Minibinder edits against a Paeniclostridium sordellii immunoglobulin-like domain-containing protein

Target sequence: TKKVTVVVKAKPEIKKEVKNEAPVITATENLILEVGQKFDMSMLNVKVSDKEDKNLDVKYEGKVNTDSAGNYTITITAKDSKGLTTTKKVTVVVKAKPEIKKEVKNEAPVITA

Starting binder sequence: SNDAKAFIRELKRALRAKAKKIDPDDTALQVLYNLEQFAIDMARKQGKDEFALIIYYVFNGLYPEVIENPKMSIEEILDMSLDALEKALGNQ

Predicted complex (target, then binder):
Amino acid sequence: TKKVTVVVKAKPEIKKEVKNEAPVITATENLILEVGQKFDMSMLNVKVSDKEDKNLDVKYEGKVNTDSAGNYTITITAKDSKGLTTTKKVTVVVKAKPEIKKEVKNEAPVITA
Amino acid sequence: SNDAKAFIRELKRALRAKAKKIDPDDTALQVLYNLEQFAIDMARKQGKDEFALIIYYVFNGLYPEVIENPKMSIEEILDMSLDALEKALGNQ
Repeated sequence: TKKVTVVVKAKPEIKKEVKNEAPVITATENLILEVGQKFDMSMLNVKVSDKEDKNLDVKYEGKVNTDSAGNYTITITAKDSKGLTTTKKVTVVVKAKPEIKKEVKNEAPVITA
Repeated sequence: SNDAKAFIRELKRALRAKAKKIDPDDTALQVLYNLEQFAIDMARKQGKDEFALIIYYVFNGLYPEVIENPKMSIEEILDMSLDALEKALGNQ
């Protein structure tokens, strides 16, 4: 008995043999941090799915500088093997707690100089 | 205090003016952050660090509302912010 080595003809391109739908991205869309807190992408709970395509290319663009108060955007892009693309934007706000300066009473100087 | 009353009156006027210049395409979160930072900056530039801290805590209480209601208009966010600030600073 011979084992058949099947030469599967390579498809010349990624065929759209199932649904032609872009991936779905689920993520935290709004995050608030304080200066000095650590940011990690896991905080966004990013989940990417496609009903028919398990070969998803996920990219992240943007940075969050947690040392500087600001309004930052992270862009999540998911692309399936057919090139269908979905984009989701996340806003990360980094807030700084205002410092209370030491108050120095301005008393009339006692001149000894 | 008369100092707090004068500050909140000036702040409310300035925030209304700031809100008119906000990009209508900004998200509700971005709008709230911009109003907060403007208000804090105004207080600090006047040497009123204690008011800046109060503003910070007031706005901390507002972020959940905006996160839960991301389609709030600029006017709704402004009105909410002015009301909260008046309650906090008007009693100083």

All structures and binding changes described here were computed, and none was measured in the lab.

Mutant 1 carried p.Gln30Met/p.Asp49Glu. Binder Gln30, in helix 2, had rested against target Asn71 and Thr91; Asp49, in helix 3, had touched target Ile100 and Lys101 and hydrogen-bonded to the Lys101 backbone. The mutant was predicted to underperform the running best, still the starting design, and was dropped. Met30 kept only Thr91, and Glu49 merely grazed the target's Glu99–Lys101 loop. Either loss could have been responsible.

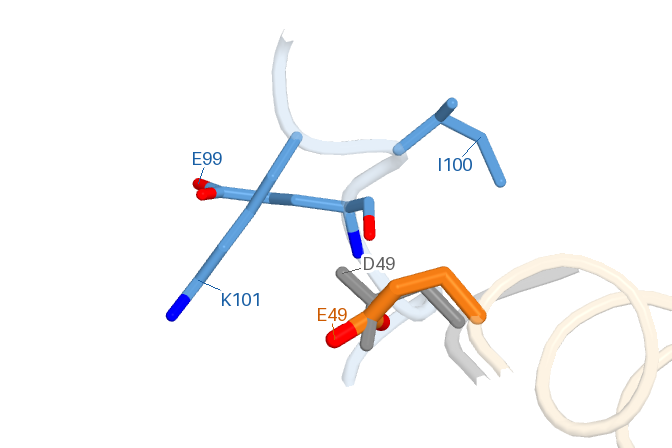
Binder p.Asp49Glu beside target Glu99, Ile100 and Lys101, with the old side chain gray, the new one orange and target residues blue. In every panel, a dashed line is a polar contact in that particular model; the text goes by what most predictions agree on, which may be fewer bonds.

Mutant 2 carried p.Glu36Met/p.Ile67Val. Binder Glu36, in helix 2, had formed a salt bridge with target Lys95, and Ile67, in helix 3, had leaned on target Ile32. The predicted effect was favorable for binding, and this became the running best. Met36 lay against Lys95, while Val67 retained Ile32. Methionine may suit the lysine's hydrocarbon stem, but neither edit was tested alone.

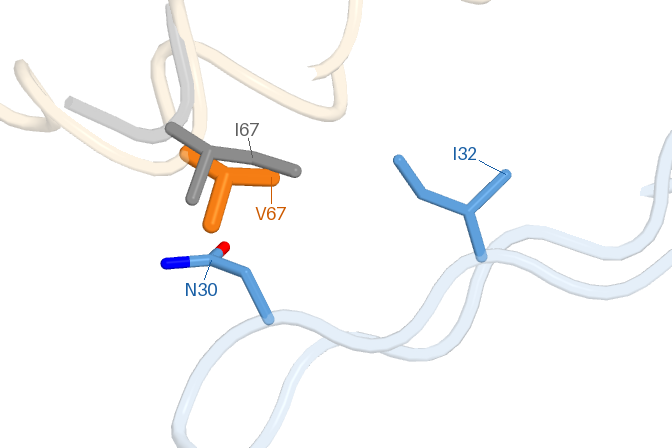
Binder p.Ile67Val near target Asn30 and Ile32.

Mutant 3 carried p.Tyr33Gln. Binder Tyr33, in helix 2, had covered target Gly70, Asn71, Val93 and Lys95 and hydrogen-bonded to the Gly70 backbone. The modeled complex suggested looser binding than the running best, and the edit was discarded. Gln33 touched only Asn71 and Val93, apparently giving up the ring's contacts without a hydrogen bond in return.

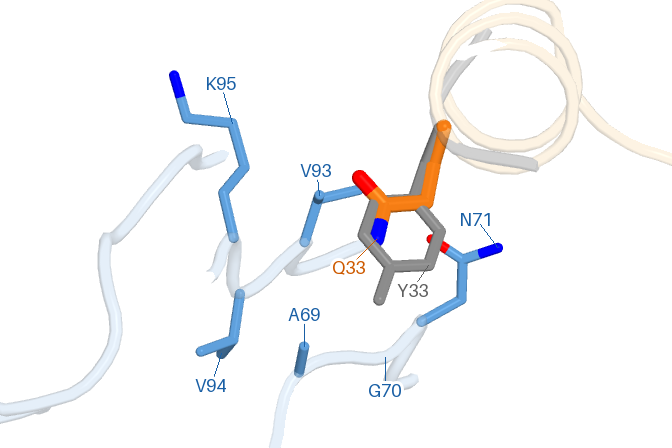
Binder p.Tyr33Gln among target Gly70, Asn71, Val93 and Lys95.

Mutant 4 carried p.Leu53His. Binder Leu53, in helix 3, had nestled against target loop residues Lys97 and Ile100. The mutant was predicted to underperform the running best by a wide margin and was dropped. His53 reached the same residues, although binder Asp49 lost touch with Ile100. A polar ring probably matched this largely hydrocarbon surface less well than leucine.

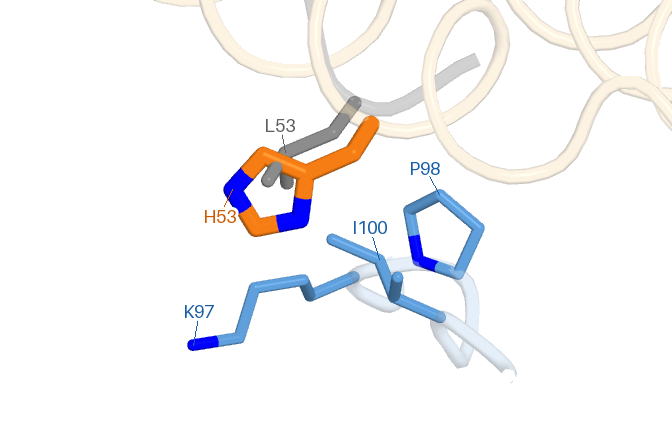
Binder p.Leu53His beside target Lys97, Pro98 and Ile100.

Mutant 5 carried p.Leu53Glu, replacing the same leucine next to target Lys97 and Ile100. The computed effect was strongly unfavorable for binding, so Leu53 stayed. Glu53 kept those neighbors and added a salt bridge to Lys97. As with histidine, the likely cost was lost hydrophobic packing, which the charge pair did not repay.

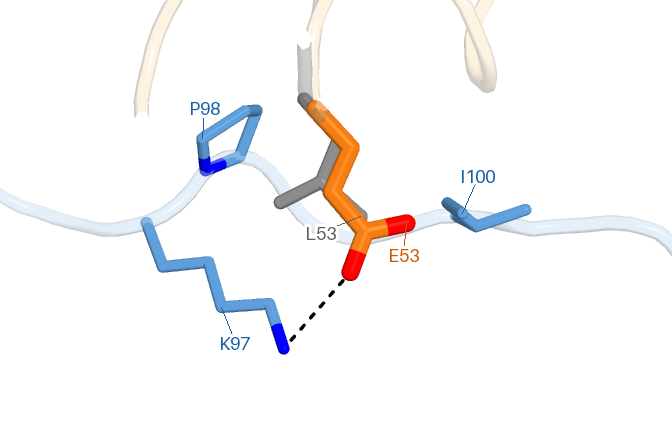
Binder p.Leu53Glu beside target Lys97, Pro98 and Ile100.

Mutant 6 carried p.Tyr63Asp. Binder Tyr63, in helix 3, had lain against Ile32 and Lys95 on the target's strands. The modeled complex suggested tighter binding than the running best, and the edit was carried forward. Asp63 still touched Ile32 and formed a salt bridge with Lys95. That lysine had lost its acidic partner in mutant 2, so supplying another plausibly explained the gain.

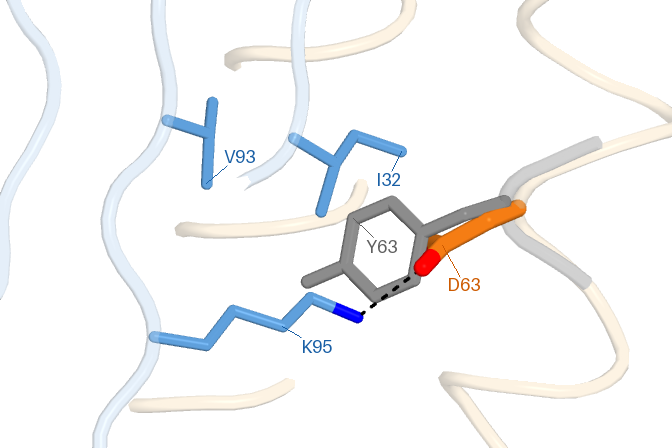
Binder p.Tyr63Asp near target Ile32, Val93 and Lys95.

Mutant 7 carried p.Tyr33Val, removing the ring that spanned target Gly70, Asn71, Val93 and Lys95. The mutant was expected to bind less well than the running best and was set aside. Val33 touched only Val93, and a hydrogen bond from binder Thr27 to target Thr91 disappeared. Valine's side chain cannot hydrogen-bond, which probably left it unable to replace tyrosine's link to Gly70.

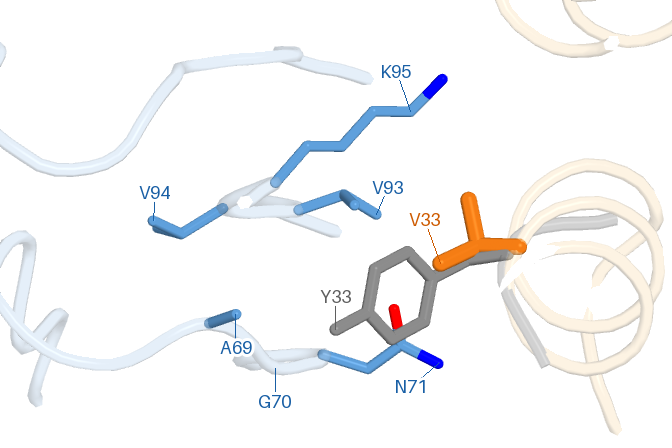
Binder p.Tyr33Val among target Gly70, Asn71, Val93 and Lys95.

Mutant 8 carried p.Phe59Met. Binder Phe59, in helix 3, had only brushed target Lys95. The predicted effect was strongly unfavorable for binding, and the edit was dropped. Met59 made no lasting target contact, and binder Thr27 again lost its bond to target Thr91. Direct contacts hardly explained so large a decline; the ring may have supported the binder's own helix packing.

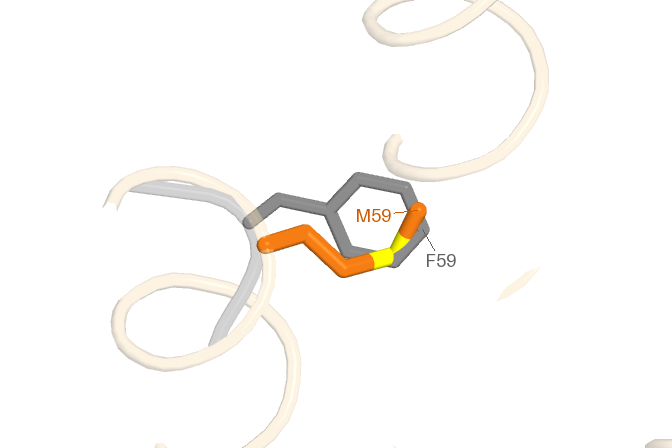
Binder p.Phe59Met, with no target residue close enough to be drawn.

Mutant 9 carried p.Tyr33Asp/p.Tyr57Gln. Binder Tyr33 had covered the target patch around Gly70 and Val93, while Tyr57, in helix 3, had hydrogen-bonded to target Lys97. The modeled complex suggested much looser binding than the running best, and both edits were discarded. Asp33 hydrogen-bonded to Asn71 and touched Val93, but Gln57 had no stable hold on the target. The lost Lys97 bond and the new negative charge were both possible causes.

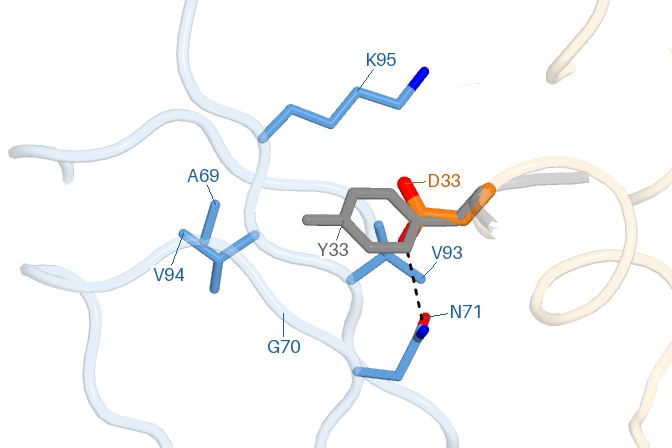
Binder p.Tyr33Asp among target Gly70, Asn71, Val93 and Lys95.

Mutant 10 carried p.Tyr56Lys. Binder Tyr56, in helix 3, had stretched along target Lys95, Ala96, Lys97 and Pro98 and hydrogen-bonded to target Glu34. The mutant was predicted to fall far short of the running best and was dropped. It could not be placed reliably on the target, so its contacts were unknown. Losing a broad ring and adding positive charge near the target's lysines probably both hurt.

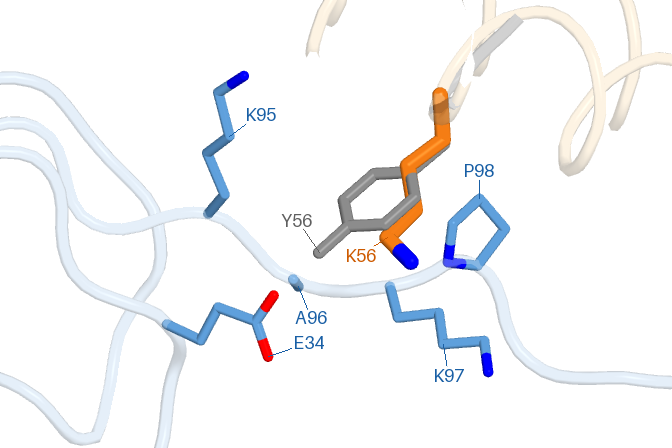
Binder p.Tyr56Lys, laid onto the earlier design's pose, near target Glu34 and Lys95–Pro98.

Mutant 11 carried p.Tyr57Ile, at the binder tyrosine that hydrogen-bonded to target Lys97. The computed effect was strongly unfavorable for binding, so Tyr57 stayed. No trustworthy bound arrangement emerged. Isoleucine lacks tyrosine's reach and hydroxyl, so the Lys97 bond may have mattered. This result also suggested that the edit at binder position 57 had contributed to mutant 9's decline.

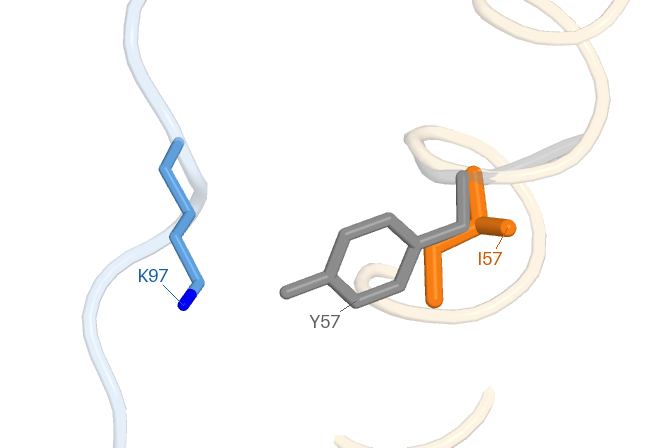
Binder p.Tyr57Ile, laid onto the earlier design's pose, near target Lys97.

Mutant 12 carried p.Tyr33Ser, again replacing the ring over target Gly70, Asn71, Val93 and Lys95. The modeled complex suggested tighter binding, and this became the running best. Ser33 hydrogen-bonded to Asn71 and touched Val93. A small, neutral hydroxyl seemed to suit the site, making a bond that glutamine and valine had not. Aspartate had made the same contacts, but with a charge and alongside another edit.

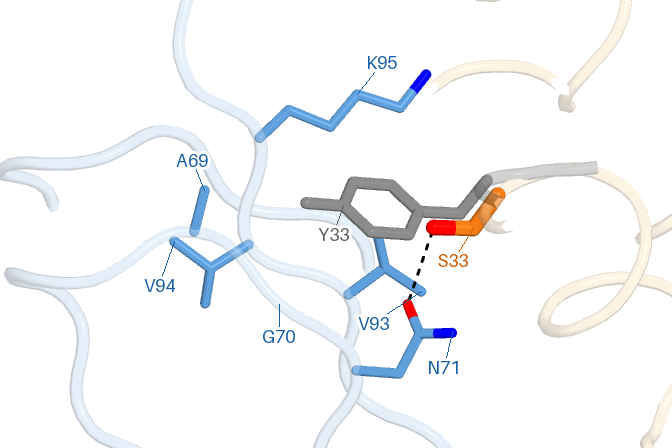
Binder p.Tyr33Ser among target Gly70, Asn71, Val93 and Lys95.

Mutant 13 carried p.Asp49Glu alone. In the running best, binder Asp49 had rested against target Ile100. The mutant was predicted to roughly match the running best and was not adopted. Glu49 only skimmed Glu99 and Ile100, suggesting that this contact contributed little. That pointed toward p.Gln30Met as the liability in mutant 1, although the binder had changed since then.

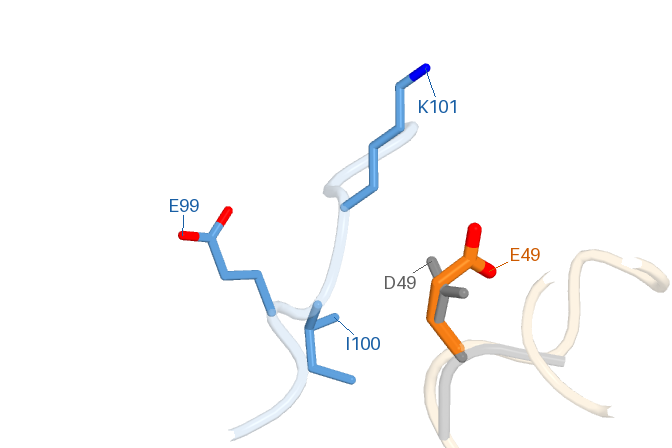
Binder p.Asp49Glu beside target Glu99, Ile100 and Lys101.

Mutant 14 carried p.Asp63Leu. Binder Asp63 had touched target Ile32 and paired with the charge of target Lys95. The predicted effect was unfavorable for binding, and Asp63 was retained. Leu63 contacted both residues without a salt bridge, while the backbone of binder Gln30 gained a hydrogen bond to target Asn71. With both tyrosine and leucine trailing aspartate, charge seemed more valuable here than hydrophobic bulk.

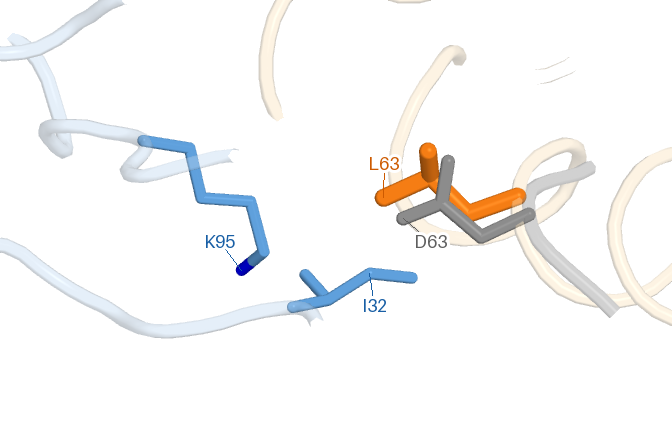
Binder p.Asp63Leu between target Ile32 and Lys95.

Mutant 15 carried p.Leu29Gln. Binder Leu29, in helix 2, had sat against target strand residues Asn30, Ile32, Thr91 and Val93. The modeled complex suggested much weaker binding than the running best, and the edit was dropped. Gln29 kept Asn30 and Val93 and hydrogen-bonded to the backbone of target Leu31, but lost Ile32 and Thr91. The new bond probably could not offset leucine's nonpolar fit across the strands.

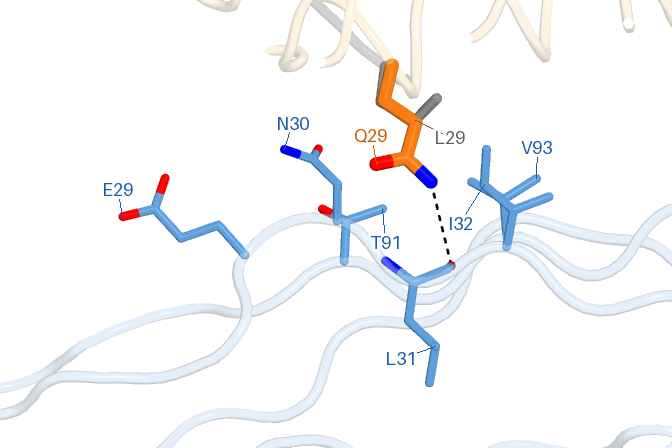
Binder p.Leu29Gln among target Asn30, Leu31, Ile32, Thr91 and Val93.

Mutant 16 carried p.Ser33Glu/p.Asn60Asp. Binder Ser33 had hydrogen-bonded to target Asn71 and touched Val93; Asn60, in helix 3, had hydrogen-bonded to target Lys95. The mutant was predicted to underperform the running best substantially and was discarded. Glu33 kept only Val93, and Asp60 scarcely reached Lys95. Binder Tyr57 gained packing against target Lys97, while Leu29 lost target Thr91. The missing hydrogen bonds, or crowded negative charge near binder Asp63, may have been responsible, but the edits could not be separated.

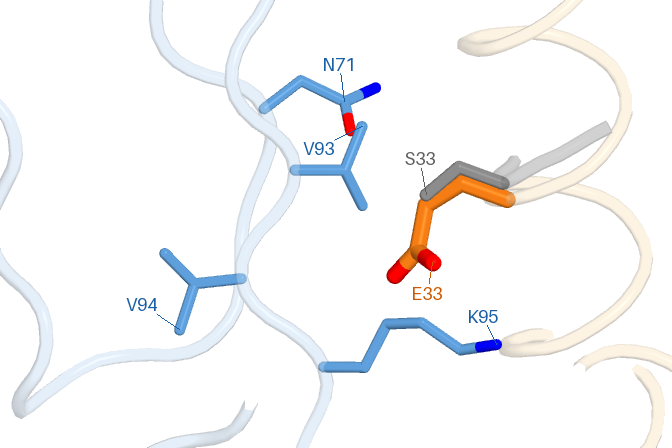
Binder p.Ser33Glu near target Asn71, Val93 and Lys95.

Mutant 17 carried p.Gln30Ser. In the running best, binder Gln30 had leaned on target Thr91. The computed effect was unfavorable for binding, so Gln30 stayed. Ser30 lost that contact and instead hydrogen-bonded through its backbone to target Asn71. Serine was probably too short to reach Thr91, although methionine had reached it in mutant 1, so glutamine's polar tip may also have mattered.

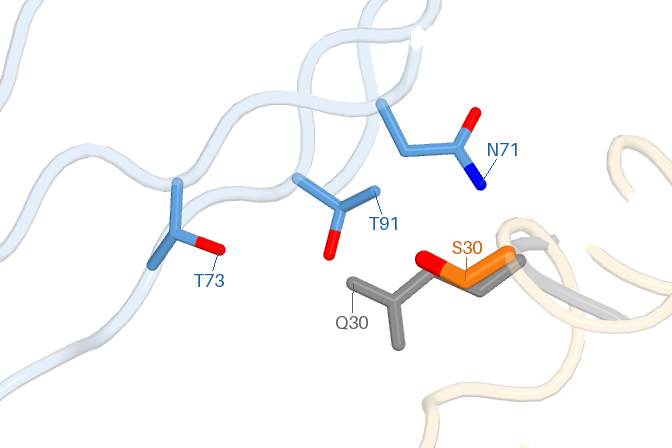
Binder p.Gln30Ser near target Asn71, Thr73 and Thr91.

Mutant 18 carried p.Ala52Leu/p.Phe59Leu, both in helix 3. Binder Ala52 had sat against target Pro98, and Phe59 had been at the fringe of target Lys95. Modeling suggested much looser binding than the running best, and both edits were dropped. The binder's placement was too uncertain to assign contacts. Leu52 may have crowded Pro98, but replacing Phe59 alone had already been costly in mutant 8, so the blame could not be divided.

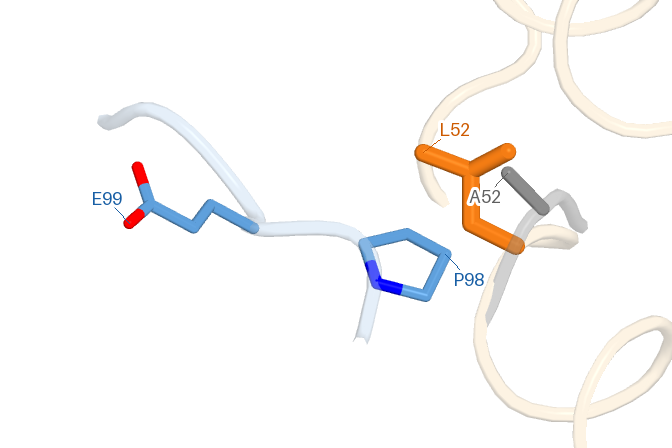
Binder p.Ala52Leu, laid onto the earlier design's pose, near target Pro98 and Glu99.

The overall best was mutant 12, which carried p.Tyr33Ser/p.Glu36Met/p.Tyr63Asp/p.Ile67Val relative to the start. It was predicted to bind far better than the starting design, with a confidently modeled interface.

Final binder sequence: SNDAKAFIRELKRALRAKAKKIDPDDTALQVLSNLMQFAIDMARKQGKDEFALIIYYVFNGLDPEVVENPKMSIEEILDMSLDALEKALGNQ

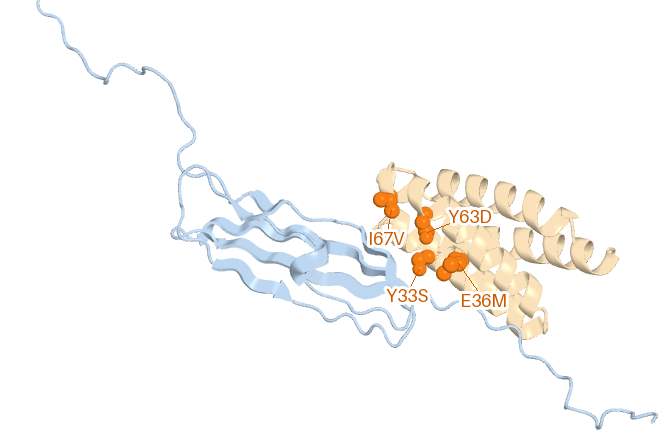
The whole final complex, with the target pale blue, the binder pale orange and side chains that differ from the start shown as orange spheres.

On the target's strands, the predictions favored a hydrophobic binder Leu29 over Ile32 and Val93, Gln30 against Thr91, and a small, neutral Ser33 hydrogen-bonded to Asn71. Target Lys95 was best served by a salt bridge from binder Asp63, accompanied by a hydrogen bond from Asn60 and packing from Met36. Met36 and Val67 were supported only as a pair, and Val67 ended up against target Asn30.

Along the target's Ala96–Ile100 loop, the predictions favored a nonpolar binder Leu53 against Lys97 and Ile100, the ring of Tyr56 with its bond to target Glu34, and Tyr57 bonded to Lys97. They also favored keeping Phe59 despite its slight target contact, and gave no reason to enlarge Ala52. Binder position 49 tolerated either acidic residue.

The predictions argued against polar replacements for binder Leu29 or Leu53, against removing the rings at 56, 57 or 59, and against assuming that any acid near a target lysine would help. A salt bridge improved predicted binding at position 63 but did not make up for losing the leucine at position 53.